Researcher: How does a small protein hold an exposed strand edge, which needs backbone hydrogen bonds, while covering the greasy patches beside it? That is the problem posed by our target, a sensor domain-containing protein from the Terrabacteria group.

Target: MSYAVLGKGSVGNIVGAPMGWEAVFTRPFQAFWVELPACNNWVDIGLPEVYDDPDLASFNGATTQTSATDQTHLVKQAVGVFASNDAADRAFHRVVDRTVGCSGQTTAIHLDDGTTQVWSFAGGPS

Starting minibinder: MSRRPRRLREVLARLPDGDDGVLPAVRVNSPNPEALDQLAAELAGDAIPIVVERVDQDAEPVPA

Modelled complex:
Amino acid sequence: MSYAVLGKGSVGNIVGAPMGWEAVFTRPFQAFWVELPACNNWVDIGLPEVYDDPDLASFNGATTQTSATDQTHLVKQAVGVFASNDAADRAFHRVVDRTVGCSGQTTAIHLDDGTTQVWSFAGGPS
Amino acid sequence: MSRRPRRLREVLARLPDGDDGVLPAVRVNSPNPEALDQLAAELAGDAIPIVVERVDQDAEPVPA
Repeated sequence: MSYAVLGKGSVGNIVGAPMGWEAVFTRPFQAFWVELPACNNWVDIGLPEVYDDPDLASFNGATTQTSATDQTHLVKQAVGVFASNDAADRAFHRVVDRTVGCSGQTTAIHLDDGTTQVWSFAGGPS
Repeated sequence: MSRRPRRLREVLARLPDGDDGVLPAVRVNSPNPEALDQLAAELAGDAIPIVVERVDQDAEPVPA
């Protein structure tokens, strides 16, 4: 299937640098989160709120970085296969609707290292 | 290094009509300006992706 997640070798060829670290996951998962839940999809992808659906048949994801301690290149991928085109379309519109609802908002983002940043979101999907 | 805000660029891909139920997504933080488009093309195949690009946050991180 042409939509399978790319391995770190392929990611490295595309970004133009060797990728020394990769984590794969088979369930939707959130690595970044914000205090205003409508904005979660601006900072992360592959989220349970989008993909965790009774019609989800399979899920594959990968996070690839330059190294375990170097995030100069950071790529996260997610591919969900749903039981029907309608189910996938509903999931897509969950992302679009939430992203539109977040436009113009300001919220805190909680990073994996325990730090907090304040972000303002401008723009969004057309 | 680990505390600096990064440019967030994301791709929401939509499969063409007739493809069975696949929803890919990719998030890229990279100094290579072509990385997002190339990764989206590889992940989404011949699908017409809808690219969502967010403006880099200029706001200062708020200390806890």

Modeller: The binder's second strand pairs with the target's strand from Leu74 to Phe82, and its helix covers target Val11 and Ile14. Every structure and binding effect here is a computed prediction, not a measurement.

Researcher: Is binding lost with tyrosine in place of the binder's Arg54?

Modeller: No, predicted binding is preserved. This third-strand arginine only grazes target Trp42. Tyrosine hydrogen-bonds to the backbone there and reaches target Val43 and Trp119, but the pose shifts without net gain. The starting design remains the current lead.

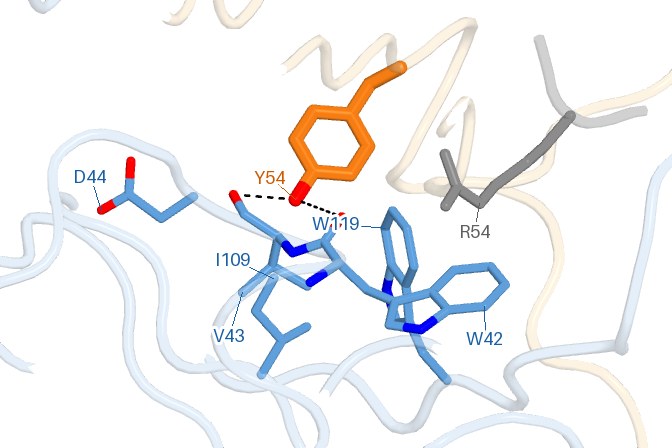
Tyrosine in place of Arg54 near target Trp42 and Trp119, with the old side chain gray, the new orange and target residues blue. Each close-up shows one of several predicted models, with close polar atoms joined by dashes; some don't hold up in repeat predictions, and the text doesn't count them.

Researcher: Are threonine in place of Val22 and valine in place of Ala44 deleterious?

Modeller: No, they are predicted to be neutral, though the pose moves. Threonine, shaped like valine, keeps the second strand's contact with target Tyr3. Helix position 44 makes no lasting contact either way.

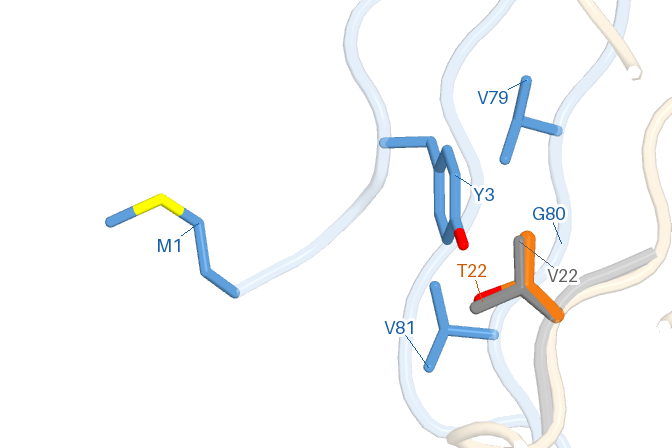
Threonine in place of Val22, near target Tyr3 and Val81.

Researcher: Would glutamine in place of both Leu23 and Arg27 strengthen the grip?

Modeller: No, modelled binding stays roughly level. Both keep their strand pairing. Gln23 retains target Tyr51, Phe82 and Phe92 but loses Ala91, while Gln27 still hydrogen-bonds to the target's Val43 backbone.

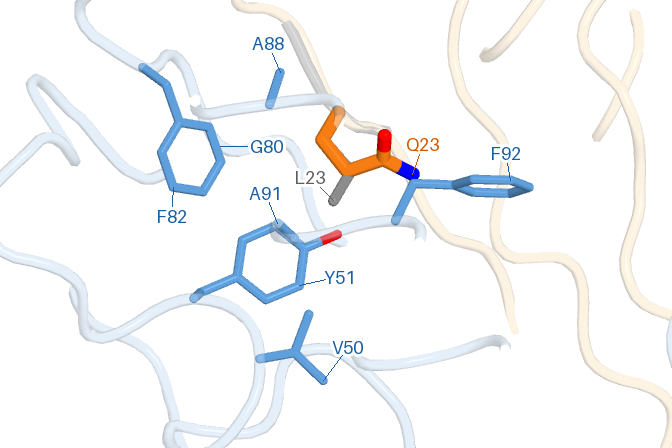
Glutamine in place of Leu23, among target Tyr51, Phe82 and Phe92.

Researcher: Serine in place of Asn32, alanine in place of Asp46 and isoleucine in place of Val52 would impair recognition. True?

Modeller: True, by prediction. The shorter serine loses a loop hydrogen bond to the target's Val15 backbone. That is a plausible cause, since the other two positions make no steady contact, but it isn't isolated.

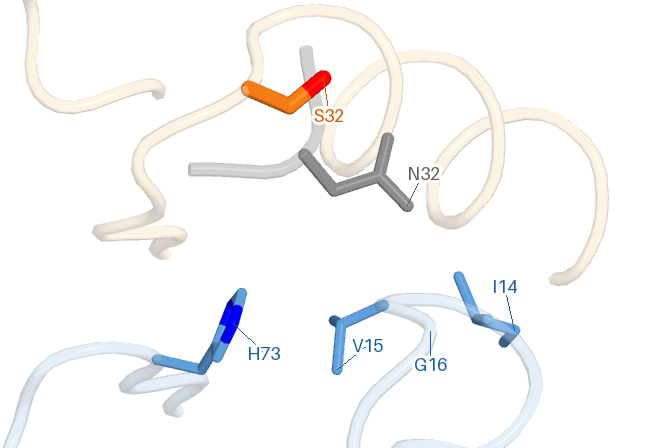
Serine in place of Asn32, near target Ile14 and Val15.

Researcher: Do lysine in place of Arg14, leucine in place of Pro24 and tyrosine in place of Ala59 help or hurt?

Modeller: They are predicted to help. In a shifted pose, first-strand Lys14 reaches target Ala88 and the oppositely charged Asp89, and third-strand Tyr59 meets the target's aromatic Trp119 and Phe121. Neither predecessor made steady contact. Leu24, like the proline, only brushes the target. The three carry forward together as the current lead.

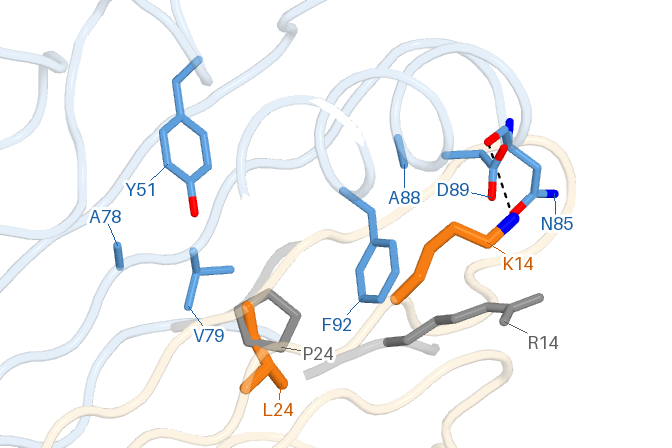
Lysine in place of Arg14 and leucine in place of Pro24, with target Val79, Ala88 and Asp89.

Researcher: Is binding lost with isoleucine in place of Ala25, methionine in place of Arg27 and proline in place of Arg54?

Modeller: Yes, predicted binding declines. Ile25 adds contacts with target Ile45, Tyr51 and Val95, but methionine cannot replace arginine's hydrogen bonds to the target's Asn41 and Trp42 backbone. Pro54 loses backbone pairing with target Ser126. The polar losses may outweigh the packing.

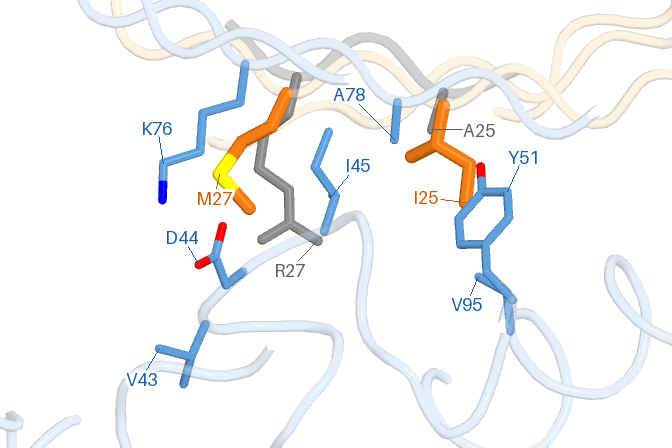
Methionine in place of Arg27 and isoleucine in place of Ala25, near target Ile45 and Tyr51.

Researcher: Are proline in place of Val28, phenylalanine in place of Leu39 and glutamate in place of Tyr59 deleterious?

Modeller: Yes, severely so in the prediction, and the pose shifts. Proline, a poor strand residue, almost lets go of target Val75, and Glu59 abandons target Trp119 and Phe121. On the helix, Phe39 adds target Leu6 and Val15, but its own effect is hidden.

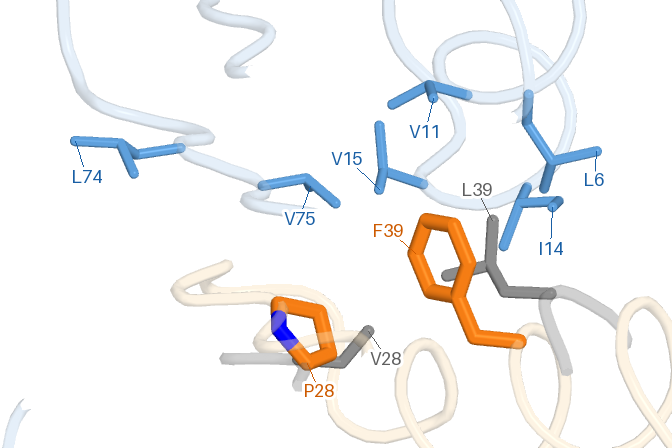
Phenylalanine in place of Leu39 and proline in place of Val28, near target Ile14 and Val75.

Researcher: Would lysine in place of Glu42 and glutamate in place of Val55 strengthen the grip?

Modeller: No, the modelled grip weakens. Helix residue 42 still touches target Leu6 and Ile14, and third-strand Glu55 adds target Pro125 to Gly124. These contacts don't explain the decline.

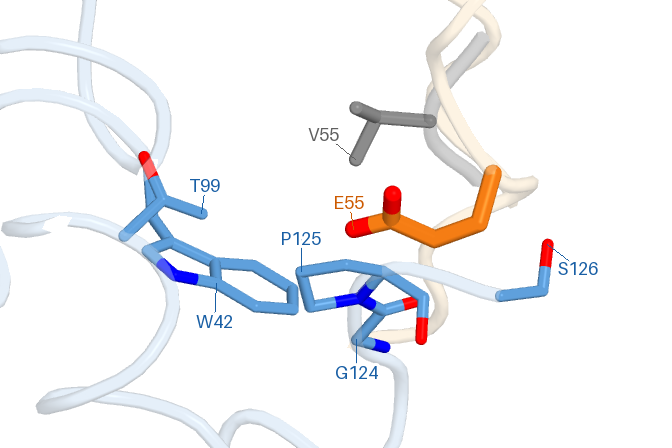
Glutamate in place of Val55, beside target Gly124 and Pro125.

Researcher: Arginine in place of Pro16 and phenylalanine in place of Val55 would impair recognition. True?

Modeller: Not true; predicted recognition improves. First-strand Arg16 rests on target Asn85, which proline hardly reached. Phe55 covers target Gly124 and Pro125, as glutamate did, but a flat nonpolar ring may suit them better. Both mutations join the current lead, with the credit undivided.

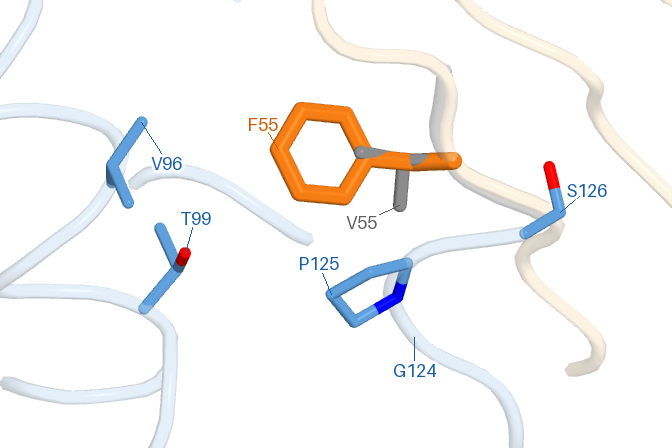
Phenylalanine in place of Val55, beside target Gly124 and Pro125.

Researcher: Does aspartate in place of Asn29 help or hurt?

Modeller: It helps in the prediction and joins the current lead. Either residue ends the second strand with a backbone hydrogen bond to target Leu74, so the contacts leave the gain unexplained.

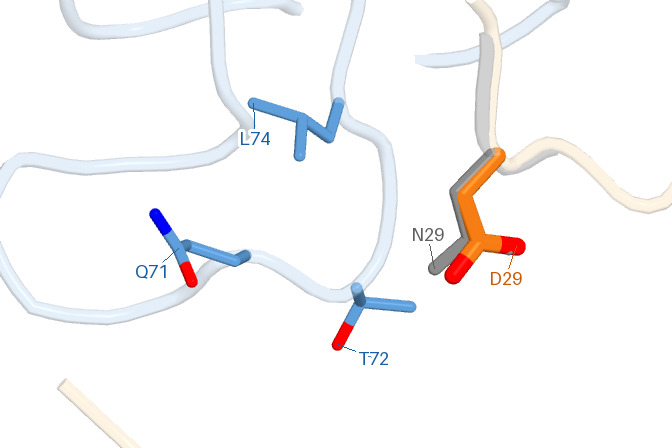
Aspartate in place of Asn29, near target Thr72 and Leu74.

Researcher: Is binding lost with lysine in place of Leu24, tyrosine in place of Arg54 and phenylalanine in place of Pro61?

Modeller: Yes, computed binding falls. Lys24 hydrogen-bonds to the target's Ser2 backbone and third-strand Phe61 adds target Gln117. However, Tyr54 keeps only the backbone pairing with target Ser126, and binder Lys14 and Tyr59 each lose a contact. No single cause stands out.

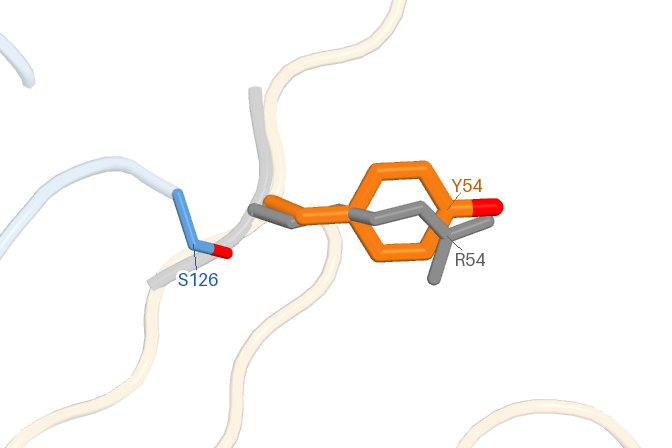
Tyrosine in place of Arg54, beside target Ser126.

Researcher: Are arginine in place of Glu10 and histidine in place of Ala25 deleterious?

Modeller: Yes, they are predicted to be. First-strand Arg10 gains a hydrogen bond to target Thr99, and His25 reaches target Ile45. But binder Arg27 trades its bond to target Asn41 for one to Val43, and Lys14 leaves target Phe92, perhaps because the added bulk disturbs them.

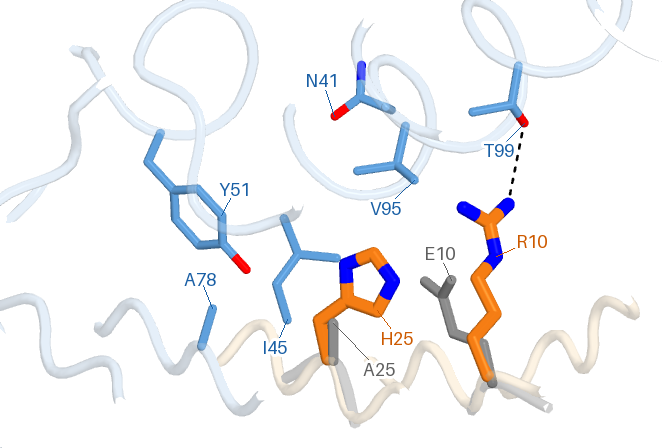
Histidine in place of Ala25 and arginine in place of Glu10, with target Ile45 and Thr99.

Researcher: Would glycine in place of Ala25 strengthen the grip?

Modeller: No, the predicted grip loosens. Pairing with target Ala78 survives, though binder Tyr59 loses its hydrogen bond to target Trp42. Glycine may make the strand too flexible.

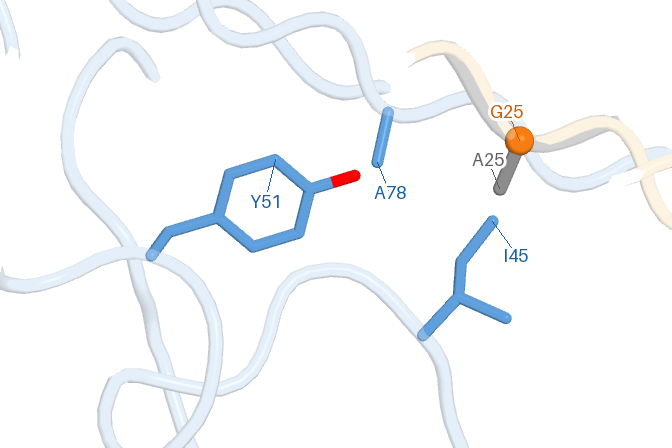
Glycine in place of Ala25, near target Ile45, Tyr51 and Ala78.

Researcher: Lysine in place of Leu23, alanine in place of Gly45 and aspartate in place of Ala64 would impair recognition. True?

Modeller: True, and the predicted loss is large. Lys23 hydrogen-bonds to target Tyr51 but brings a charge into the nonpolar pocket by Ala91 and Phe92, which is probably costly. Neither loop mutation makes steady contact.

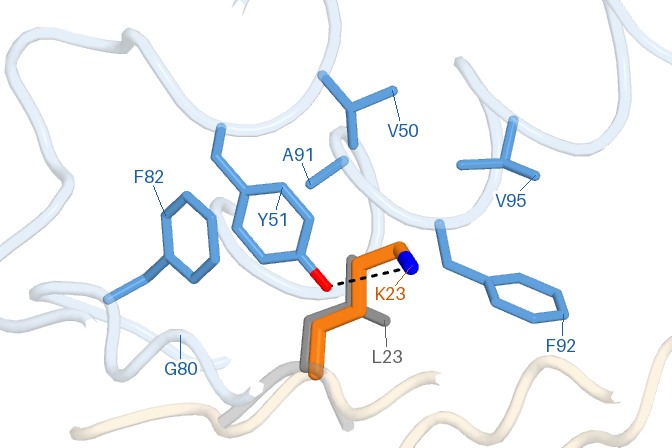
Lysine in place of Leu23, among target Tyr51, Ala91 and Phe92.

Researcher: Do phenylalanine in place of Val22 and histidine in place of Leu23 help or hurt?

Modeller: They hurt badly in the model. Phe22 adds target Val81 and His23 hydrogen-bonds to target Tyr51, yet binder Leu12 and Asp17 lose their holds on target Phe92 and Tyr3. Two adjacent rings may crowd the site.

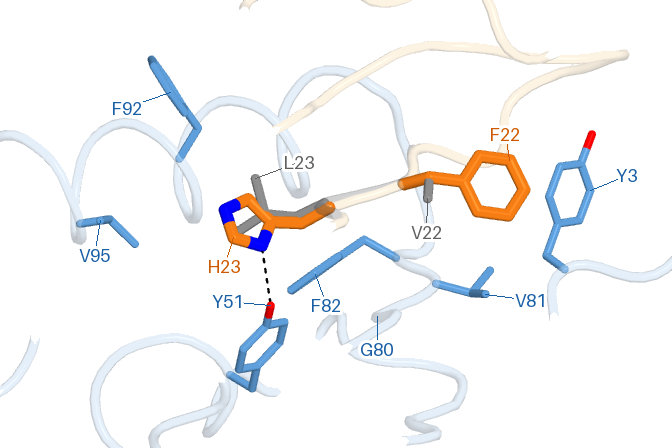
Histidine in place of Leu23 and phenylalanine in place of Val22, near target Tyr3, Tyr51 and Val81.

Researcher: Is binding lost with isoleucine in place of Leu43?

Modeller: No, it is expected to hold. This helix position keeps target Gln77 and swaps Val79 for Leu6, apparently an even hydrophobic trade. The current lead keeps leucine.

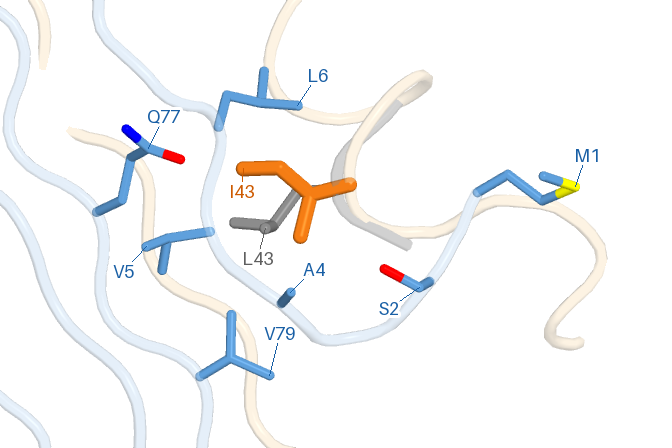
Isoleucine in place of Leu43, near target Leu6, Gln77 and Val79.

Researcher: Are glutamine in place of Arg27, serine in place of Leu39 and methionine in place of Leu43 deleterious?

Modeller: Yes, the predicted damage is large. Gln27 loses the bond to target Asn41, and Met43 trades target Val79 for Leu6 and a backbone bond to Ala4. I suspect the small, polar Ser39, which largely uncovers target Val11, Ile14 and Val75, but it isn't isolated.

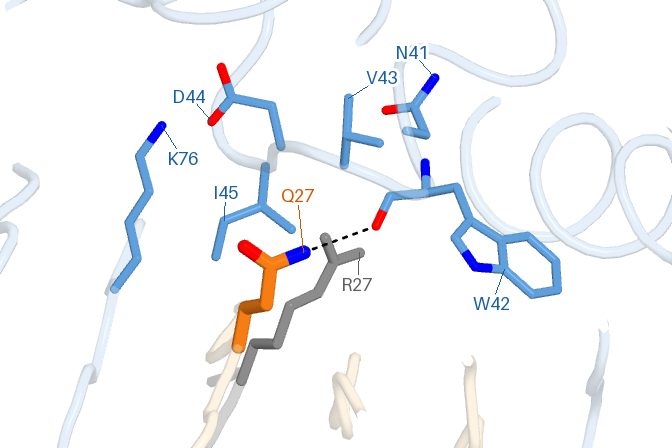
Glutamine in place of Arg27, near target Asn41, Trp42 and Lys76.

Researcher: Would methionine in place of Leu23, aspartate in place of Ala44 and methionine in place of Phe55 strengthen the grip?

Modeller: No, the modelled grip weakens sharply. Met23 adds target Val50 and Val95, but Met55 leaves target Gly124 and Pro125 for Val96 and Thr99, and Asp44 has no steady partner. Binder Arg27 also loses its bonds to target Asn41 and Trp42, which may contribute.

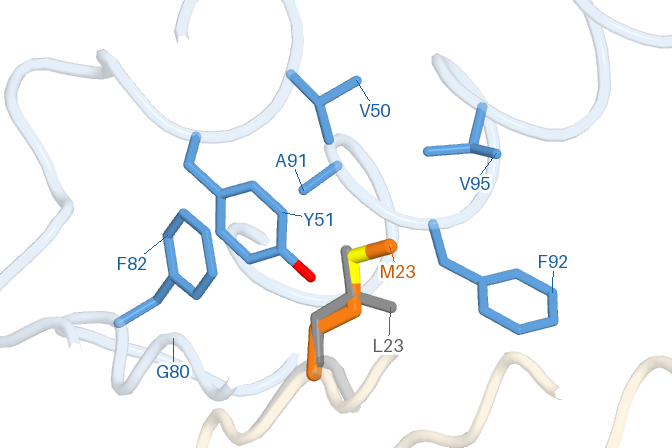
Methionine in place of Leu23, among target Val50, Tyr51, Phe92 and Val95.

Researcher: Tyrosine in place of Leu43 would impair recognition. True?

Modeller: True, predicted recognition suffers greatly. Tyrosine hydrogen-bonds to target Gln77 and the Leu6 backbone, while binder Asn32 loses its bond to target Ile14. Since isoleucine is tolerated, the ring may be too bulky for the helix to sit properly.

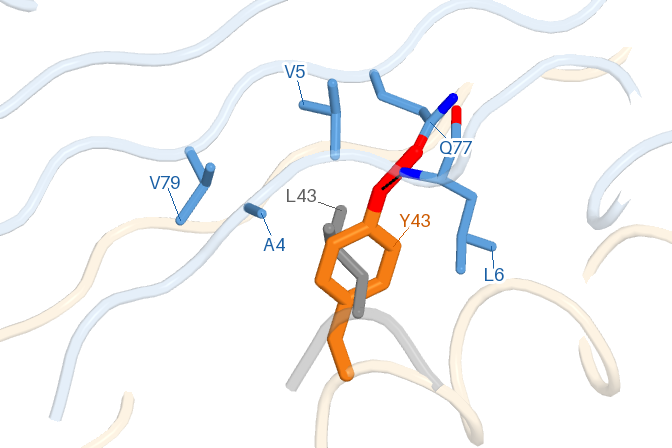
Tyrosine in place of Leu43, near target Val5, Leu6 and Gln77.

Researcher: Which design is best overall?

Modeller: The current lead, carrying Lys14, Arg16, Leu24, Asp29, Phe55 and Tyr59. It is predicted to bind far better than the start, with a confidently modelled interface.

Final binder: MSRRPRRLREVLAKLRDGDDGVLLAVRVDSPNPEALDQLAAELAGDAIPIVVERFDQDYEPVPA

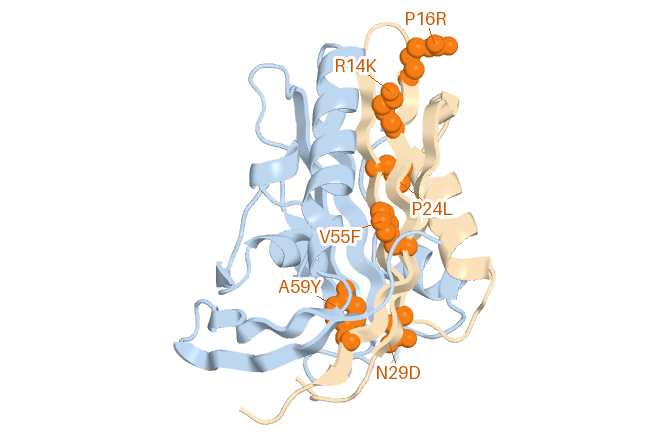
The final complex, with the target pale blue, the binder pale orange and the changed side chains as orange spheres.

Researcher: What does this target want from a binder?

Modeller: The predictions favor backbone pairing along two target stretches, Leu74 to Phe82 and Val118 to Ser126. On the binder's second strand, they favor leucine at 23 for the pocket at target Tyr51 and Phe92 (glutamine passed in an early mutant), alanine at 25, arginine at 27 to bond with the target's backbone, and aspartate at 29. The helix suits aliphatic residues: leucine at 39, and leucine or isoleucine at 43. Binder Asn32 supplies a hydrogen bond, Lys14 forms a salt bridge with target Asp89, and aromatics at 55 and 59 cover target Pro125 and Trp119, though these are supported only by combined mutations.

The predictions argue against glycine at 25 and tyrosine at 43. Less directly, they warn against charge or rings at 23, bulk at 25, proline at 28 or 54, and a small polar residue at 39. Extra contacts often fail to improve predicted binding, especially when existing ones are displaced.